# Editing a nanobody against a fibronectin type-III domain-containing protein

The target was a fibronectin type-III domain-containing protein from Amniota, possibly just one domain of it: MKIFQREMRYWLILAFLAITYFCTIVRGQVAPPTRLRYNVISHDSIQISWKAPRGKFGGYKLLVAPASGGKTNQLNLQNSATKAIIQGLLPEQNYTVQLIAYNKDKESKPAQGQFRSVY

The starting binder was a 121-residue nanobody: QVQLVESGGGLVQAGGSLRLSCAASGFTFSDANLHWYRQAPGKEREWVAAIIWSDGSTHYADSVKGRFTISRDNAKNTVYLQMNSLKPEDTAVYYCNVVIVSPGGRVTQYWGQGTQVTVSA

The predicted pose of the binder on its target:
Amino acid sequence: MKIFQREMRYWLILAFLAITYFCTIVRGQVAPPTRLRYNVISHDSIQISWKAPRGKFGGYKLLVAPASGGKTNQLNLQNSATKAIIQGLLPEQNYTVQLIAYNKDKESKPAQGQFRSVY
Amino acid sequence: QVQLVESGGGLVQAGGSLRLSCAASGFTFSDANLHWYRQAPGKEREWVAAIIWSDGSTHYADSVKGRFTISRDNAKNTVYLQMNSLKPEDTAVYYCNVVIVSPGGRVTQYWGQGTQVTVSA
């Protein structure tokens, strides 16, 4: 009974590792950035930070837009960037965030997040 | 429980200096962004300075840039505001503020009680 549960746990771990490995090989595409974090600077500005994707890539597109609709802020960032400051926020609003790593014509899946600006 | 205690306020002549302190407890400092705000009589509260604890970066309102310096002491869980070349228009109650943003984007704020700074001509 306990040996069977331990064997099942090993199989699940191995399957997860194999799926992760095959996904990176089969896709041949840019890995997404991870671990979006938000640090409020002021009522109209925020710092967004992240973990860079593994592997080679050319840079980032960072999209920040009010959840209610309206002007989208887009920043193009170098592949060395792990943070960016977004200015011109309206107070006490929800914003959506998409961060896309790219290499030439290939784009990662977006890292998605949201934050609320302070008053 | 989160607690913010400001100190170091007082009366100073124009051109003088003061150092404010904000002693913080009850939260994980590495996840926090610390700010100073001020409110003059009859005016709305105004952002003054911020420090992002994780990378130590500092940010200032234009009205205080070059005169005020925000800093931190990790060992004491304390944030400072060094105020130089003070002007009568800097007269206000100064508040320490902590902002924490969760990975899901939810914002939580905490405020101190404030410390009075009065700058005489």

The site lay mostly on the target's strands, at R37 to S42, Q47, S49, K83, I85 and Q114 to S117, with H43, V118 and Y119 in loops. The nanobody met it with all three CDR loops and some framework residues. Numbering is sequential along each chain and follows no antibody scheme.

Nothing here was made or assayed, so every structure and binding effect is a computed prediction. Each mutant was built from, and compared with, the working design, meaning the best one so far.

## 1. N33->M and S102->N

The binder's N33, in CDR1, lay against target N39 and hydrogen-bonded to it, while S102, in CDR3, only grazed target Y38. Together, N33->M and S102->N were expected to lower affinity sharply, and neither was kept. The mutant could not be placed reliably on the target. Methionine lacks asparagine's amide, which may have mattered, but either edit could have been responsible.

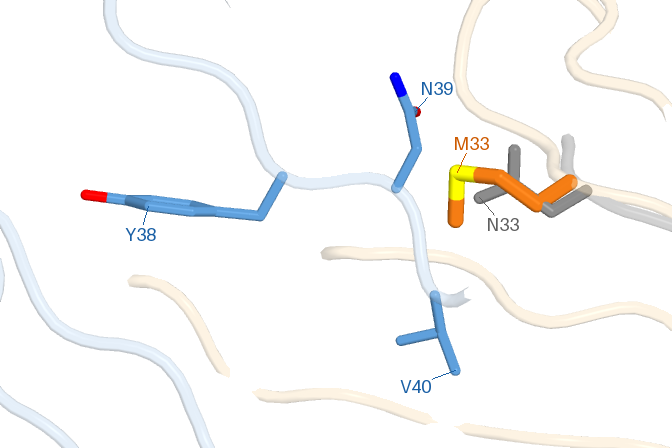
N33->M near target Y38, N39 and V40, with the old side chain in gray, the new one in orange and target residues in blue, as in all the close-ups. Each close-up shows one of several predicted models, with close polar atoms joined by dashes; some don't hold up in repeat predictions, and the text doesn't count them.

## 2. V101->I

V101, in the binder's CDR3, rested on target Y38. The prediction was that V101->I would render the binder far less potent than the working design, so valine stayed. No dependable pose emerged. Isoleucine adds only one carbon, and the contacts did not explain so large an effect.

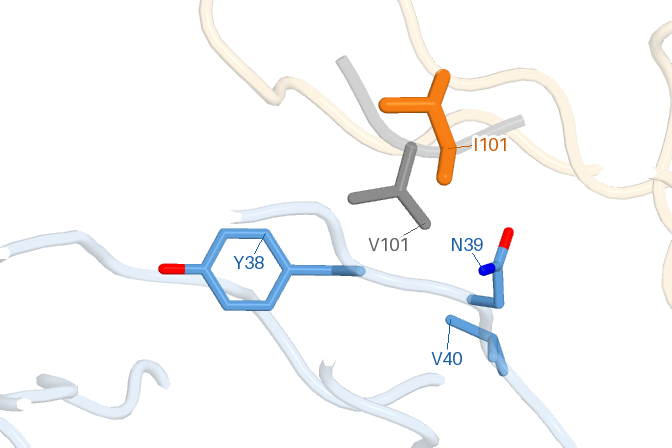
V101->I beside target Y38, N39 and V40.

## 3. G105->S

The binder's G105, in CDR3, brushed target Y38, Q114, F115 and R116. For G105->S, the model expected binding to fall, and the edit was dropped. The mutant's position on the target was uncertain. Glycine allows close approaches and backbone angles that other residues resist, and the loop may have needed either.

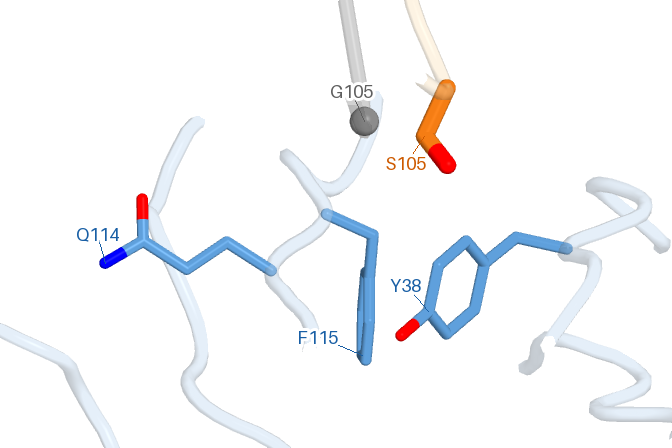
G105->S near target Y38, Q114 and F115.

## 4. A50->I and G104->S

In the binder, A50 of CDR2 sat against target I41, and G104 of CDR3 lightly touched target Q114. A50->I with G104->S was expected to weaken affinity greatly, and both were discarded. No trustworthy complex was obtained. A branched side chain might have crowded I41 where alanine fitted, though the two edits were not separated.

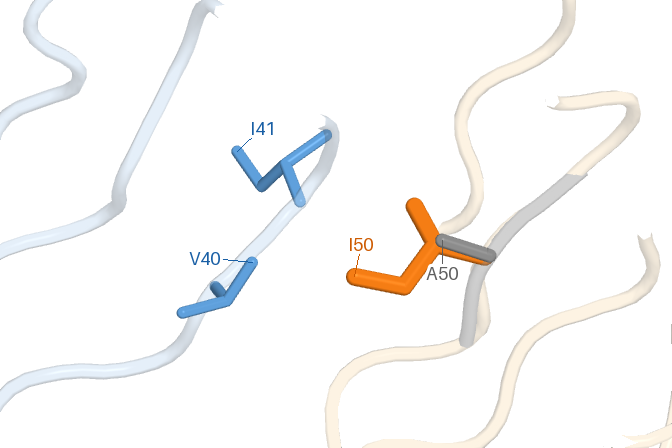
A50->I with target V40 and I41, overlaid on the working design's pose.

## 5. D55->T and G105->S

The binder's D55, in CDR2, hydrogen-bonded to target Q47 and formed a salt bridge with target K83. G105 skimmed target Y38 and Q114 to R116. In the prediction, D55->T with G105->S left the binder much less potent, with no well-defined pose, and neither was retained. G105->S alone had done less damage, suggesting that losing the aspartate added a cost.

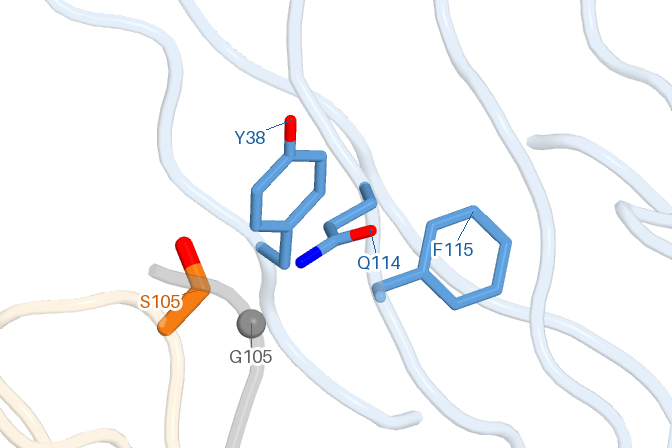
G105->S with target Y38, Q114 and F115, overlaid on the working design's pose.

## 6. H35->D

H35, in the binder's CDR1, lay against target V40 and hydrogen-bonded to the backbone of V40 and I41. For H35->D, the model expected binding to fall steeply, so histidine remained. The mutant had no convincing placement. Aspartate is shorter, cannot ordinarily donate a hydrogen bond, and would probably have put an unpaired charge beside hydrophobic side chains.

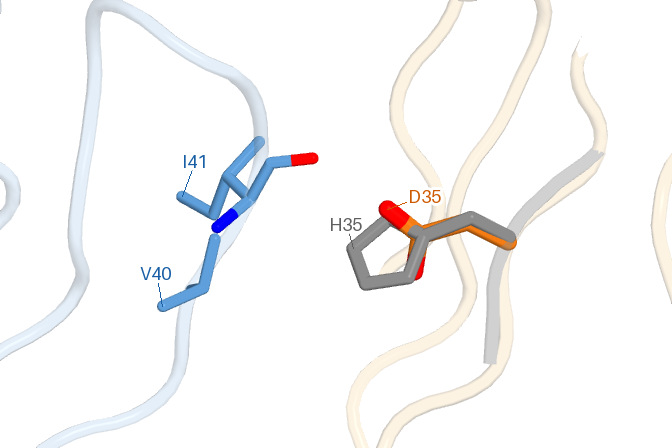
H35->D with target V40 and I41, overlaid on the working design's pose.

## 7. D55->N

The binder's D55, partner of target Q47 and K83, was now changed alone. D55->N was expected to reduce affinity heavily and was rejected. The predicted arrangement was unreliable. Asparagine keeps aspartate's size and can still hydrogen-bond, but like threonine it is neutral. The likeliest loss was therefore the charge pairing with K83.

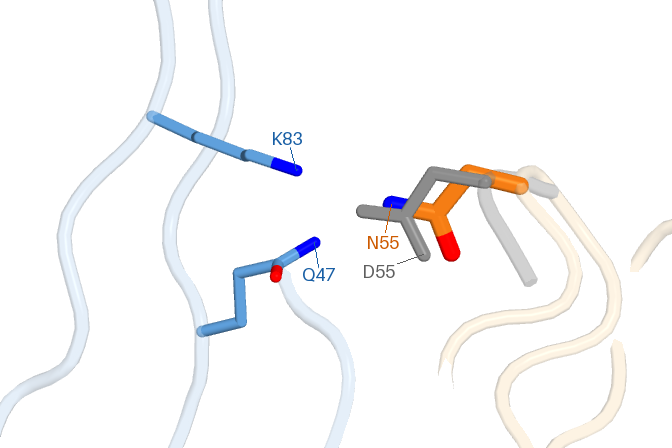
D55->N beside target Q47 and K83.

## 8. V99->W and V101->R

In the binder's CDR3, V99 contacted target V40 and V101 contacted target Y38. V99->W with V101->R was predicted to make the binder far less potent, and both valines stayed. The model could not settle on a complex. Both replacements are much larger, and arginine adds a charge, so either might have disrupted a close hydrophobic fit.

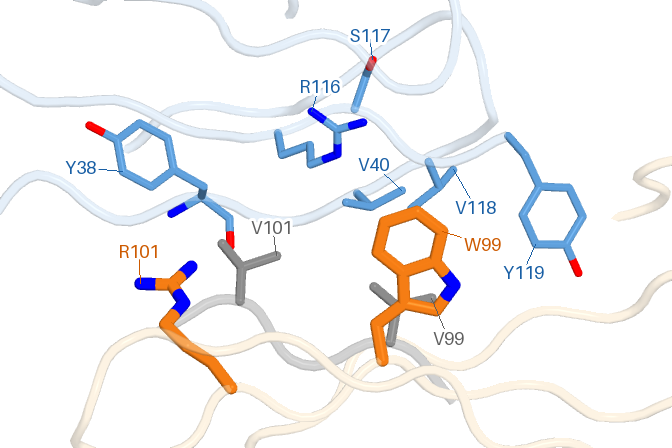
V99->W and V101->R with target Y38, V40 and R116 to Y119, overlaid on the working design's pose.

## 9. N33->L

The binder's N33, hydrogen-bonded to target N39, was edited by itself. For N33->L, the model expected a large drop in binding, and the edit was set aside. No credible pose resulted. Leucine is similar in shape but nonpolar, so this mutant, like the earlier one with methionine, suggested that N39 needed a polar partner here.

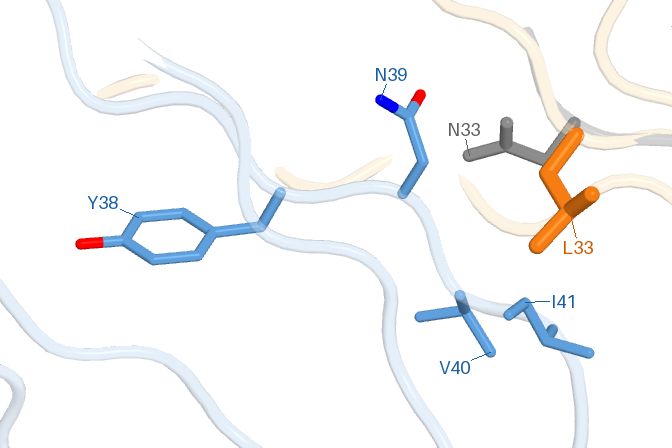
N33->L with target Y38, N39, V40 and I41, overlaid on the working design's pose.

## 10. G105->M

G105 of the binder made only glancing contact with target Y38 and Q114 to R116. G105->M was expected to cut affinity severely, so glycine was retained. The mutant's docking was doubtful. Methionine fared worse than the smaller serine, consistent with limited room. A light contact does not necessarily mean there is space to fill.

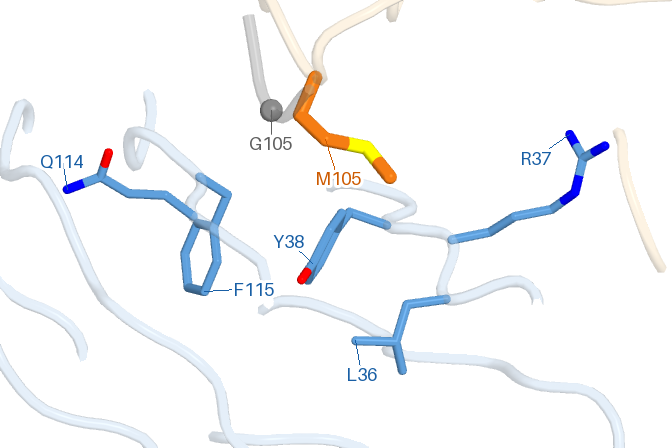
G105->M near target L36, R37, Y38, Q114 and F115.

## 11. S54->D and S102->G

The binder's S54, in CDR2, just reached target N39, and S102 just reached target Y38. S54->D with S102->G was predicted to render the binder more potent, and this mutant became the working design.

D54 formed a salt bridge with target R37 and hydrogen-bonded to target N39 and S49, whereas G102 had no lasting target contact. Elsewhere, binder W53 gained a hydrogen bond to target N39, binder V107 came against target V118, and binder I52 lost contact with target Q47. An acid facing an arginine and polar neighbors was a plausible source of the gain, but a change in CDR3 flexibility could also have contributed, and neither edit was tried alone.

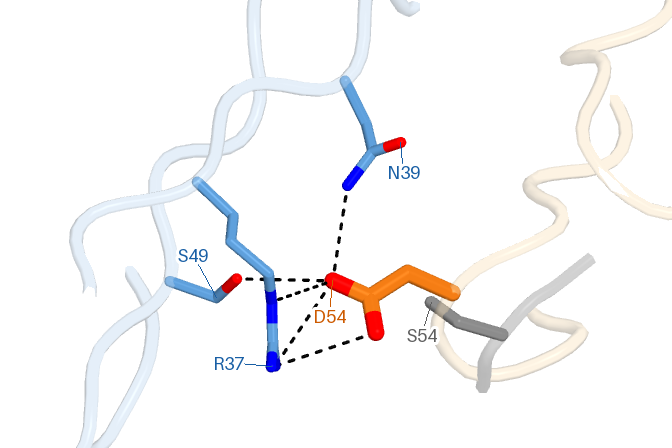
S54->D beside target R37, N39 and S49.

## 12. V99->L

The binder's V99 had lain against target V40 in the starting complex. For V99->L, the model expected binding to fall a long way, and valine was kept. The mutant could not be positioned with confidence. Leucine is also hydrophobic but longer and differently branched. Taken with the earlier tryptophan mutant, this suggested a spot suited to a compact side chain.

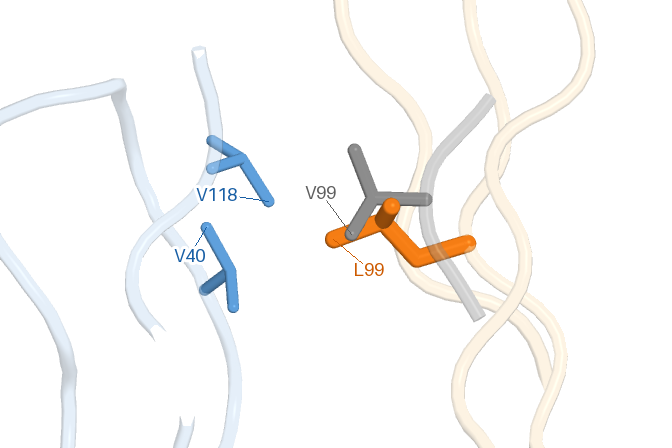
V99->L near target V40 and V118.

## 13. V107->P

V107, in the binder's CDR3, rested against target V118. V107->P was expected to raise affinity and was carried into the working design. Proline contacted both V118 and target R116, although binder H35 lost its hydrogen bond to the target's I41 backbone. Proline's ring offers a nonpolar surface and restricts the backbone, so it may have improved the fit while steadying the loop.

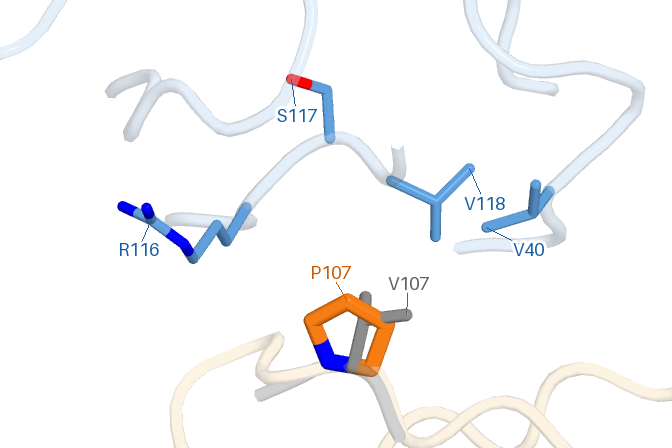
V107->P near target V40, R116, S117 and V118.

## 14. S30->D

S30, in the binder's CDR1, had no persistent contact with the target. S30->D was predicted to leave the binder about as potent as the working design, and it was not adopted. Aspartate found no steady partner either. Added negative charge apparently offered little without a target residue within reach.

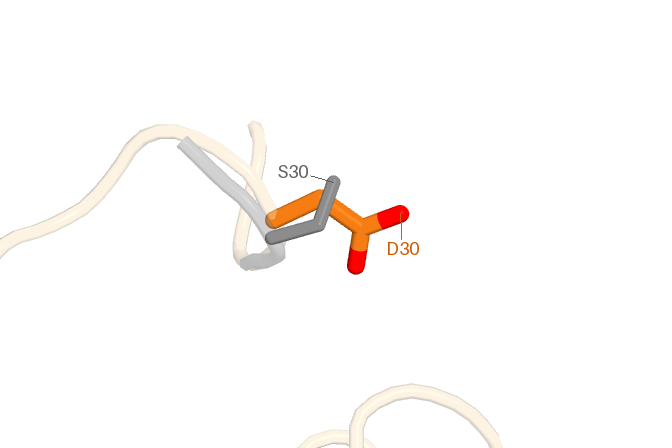
S30->D, with no target residue close enough to be drawn.

## 15. G104->E

The binder's G104 grazed target Q114 and F115. For G104->E, the model expected binding to hold roughly level, and glycine stayed. Glutamate lay along Q114 and hydrogen-bonded to it. That contact may have done little more than repay the cost of restraining a flexible side chain and displacing its water.

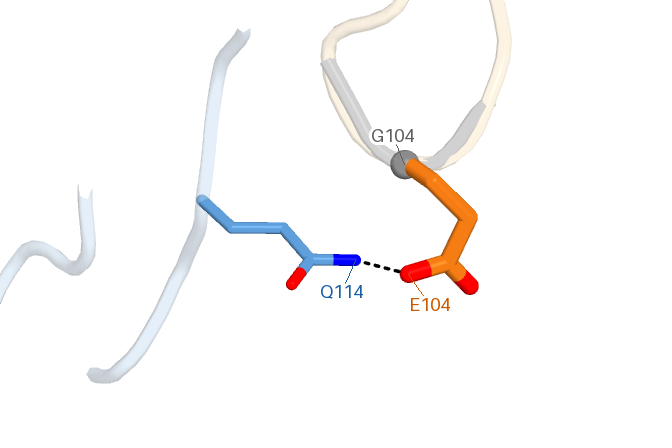
G104->E beside target Q114.

## 16. I52->F

I52, in the binder's CDR2, nestled against target N39 and I41. I52->F was expected to lower affinity greatly and was discarded. No reliable pose was found. Phenylalanine preserves the hydrophobic character, so the problem was probably the size and shape of its rigid ring.

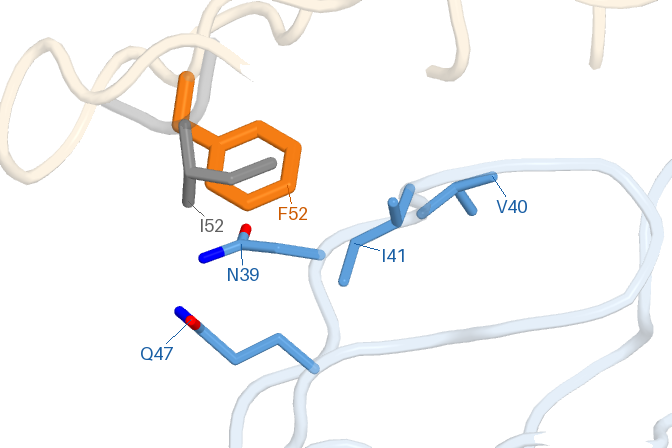
I52->F near target N39, V40, I41 and Q47.

## 17. L34->F and V101->I

The binder's L34, in CDR1, made no sustained target contact, and V101 now only brushed target Y38 and V40. L34->F with V101->I was predicted to leave potency about equal, and neither was carried forward. F34 made no steady contact, and I101 touched the same residues just as lightly.

V101->I alone had been very costly in the starting design. The edits adopted since then may have loosened the fit at this position, or F34 may have compensated. An edit's effect can depend on the rest of the sequence.

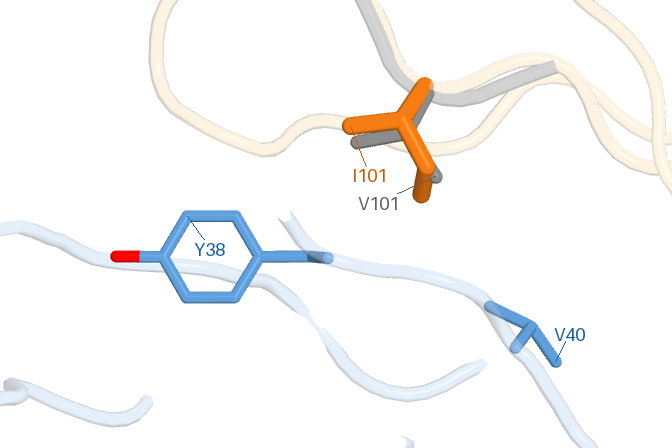
V101->I beside target Y38 and V40.

## 18. I52->R

The binder's I52, lying against target N39 and I41, was edited again. For I52->R, the model expected binding to drop sharply, so isoleucine remained. The complex was too uncertain to give new contacts. As with phenylalanine, extra bulk was a likely cause, and a positive charge near target K83 might have added repulsion.

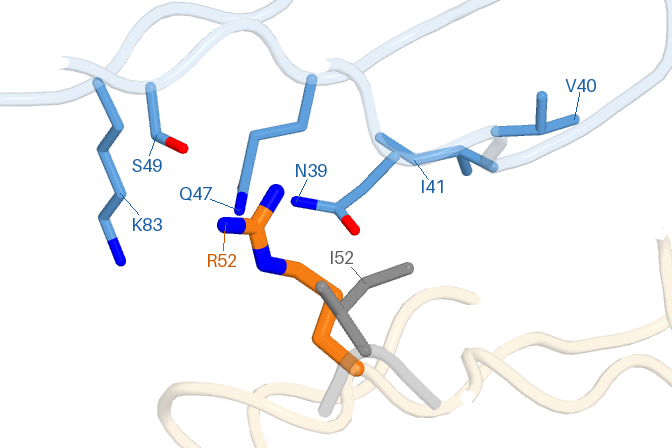
I52->R with target N39, V40, I41, Q47, S49 and K83, overlaid on the working design's pose.

## 19. D54->E

The binder's D54 formed a salt bridge with target R37 and hydrogen-bonded to target N39 and S49. D54->E was expected to raise affinity, and it joined the working design. Glutamate kept those interactions and also lay against R37. Its extra methylene probably let it settle along the arginine while keeping its charge in place.

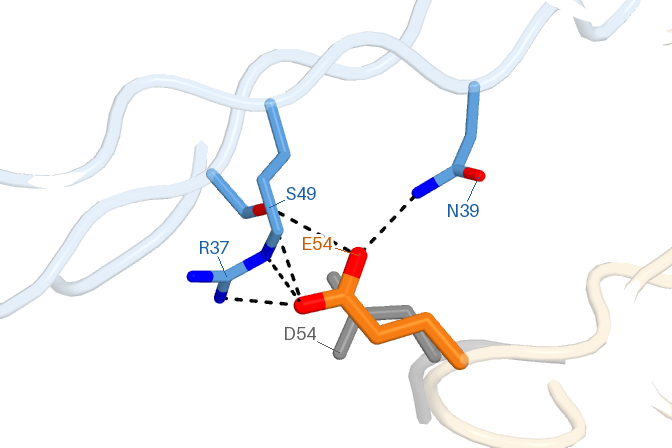
D54->E beside target R37, N39 and S49.

## The final design

The best design overall carried S54->E, S102->G and V107->P, and was predicted to bind far better than the start, with a confidently modelled interface.

Its sequence was: QVQLVESGGGLVQAGGSLRLSCAASGFTFSDANLHWYRQAPGKEREWVAAIIWEDGSTHYADSVKGRFTISRDNAKNTVYLQMNSLKPEDTAVYYCNVVIVGPGGRPTQYWGQGTQVTVSA

In this complex, binder H35 again hydrogen-bonded to the backbone of both target V40 and I41. Binder Y37 hydrogen-bonded to the target's H43 backbone, and binder G105 made a backbone-to-backbone hydrogen bond with target R116.

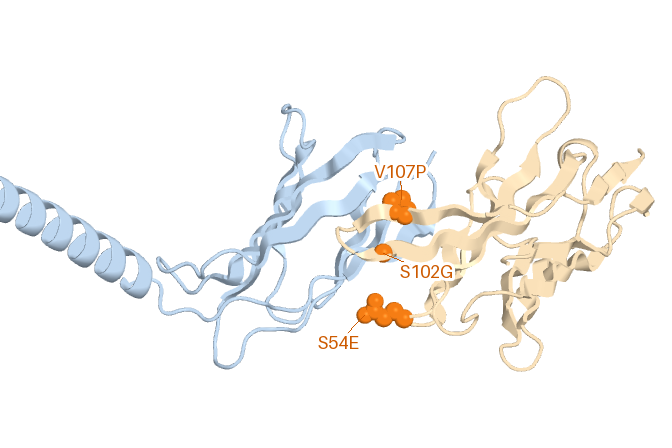
The whole final complex, with the target in pale blue, the binder in pale orange and the side chains that differ from the start as orange spheres.

## What this target wants from a binder

The predictions favored acidic side chains at binder positions 54 and 55: glutamate reaching target R37, N39 and S49, and aspartate pairing with target K83 and Q47. Acids added at 30 or 104 brought no clear benefit.

Along the target's N39 to I41, they favored asparagine at binder position 33, histidine at 35 to bond with the backbone, and compact hydrophobic residues, namely isoleucine at 52 and valine at 99. Binder W47, A50 and H59 also covered target I41, though none was varied alone. Toward target R116 and V118, the predictions favored glycine at binder position 105 and proline at 107. Glycine at 102 was supported only as part of a pair, and tolerance at 101 depended on context. Binder R106 ended up near the like charge of target R116, a possible liability that went untested.

The changes to avoid, according to these predictions, were neutralizing position 55, making 33 nonpolar, putting an acid at 35, and adding bulk at 52, 99 or 105.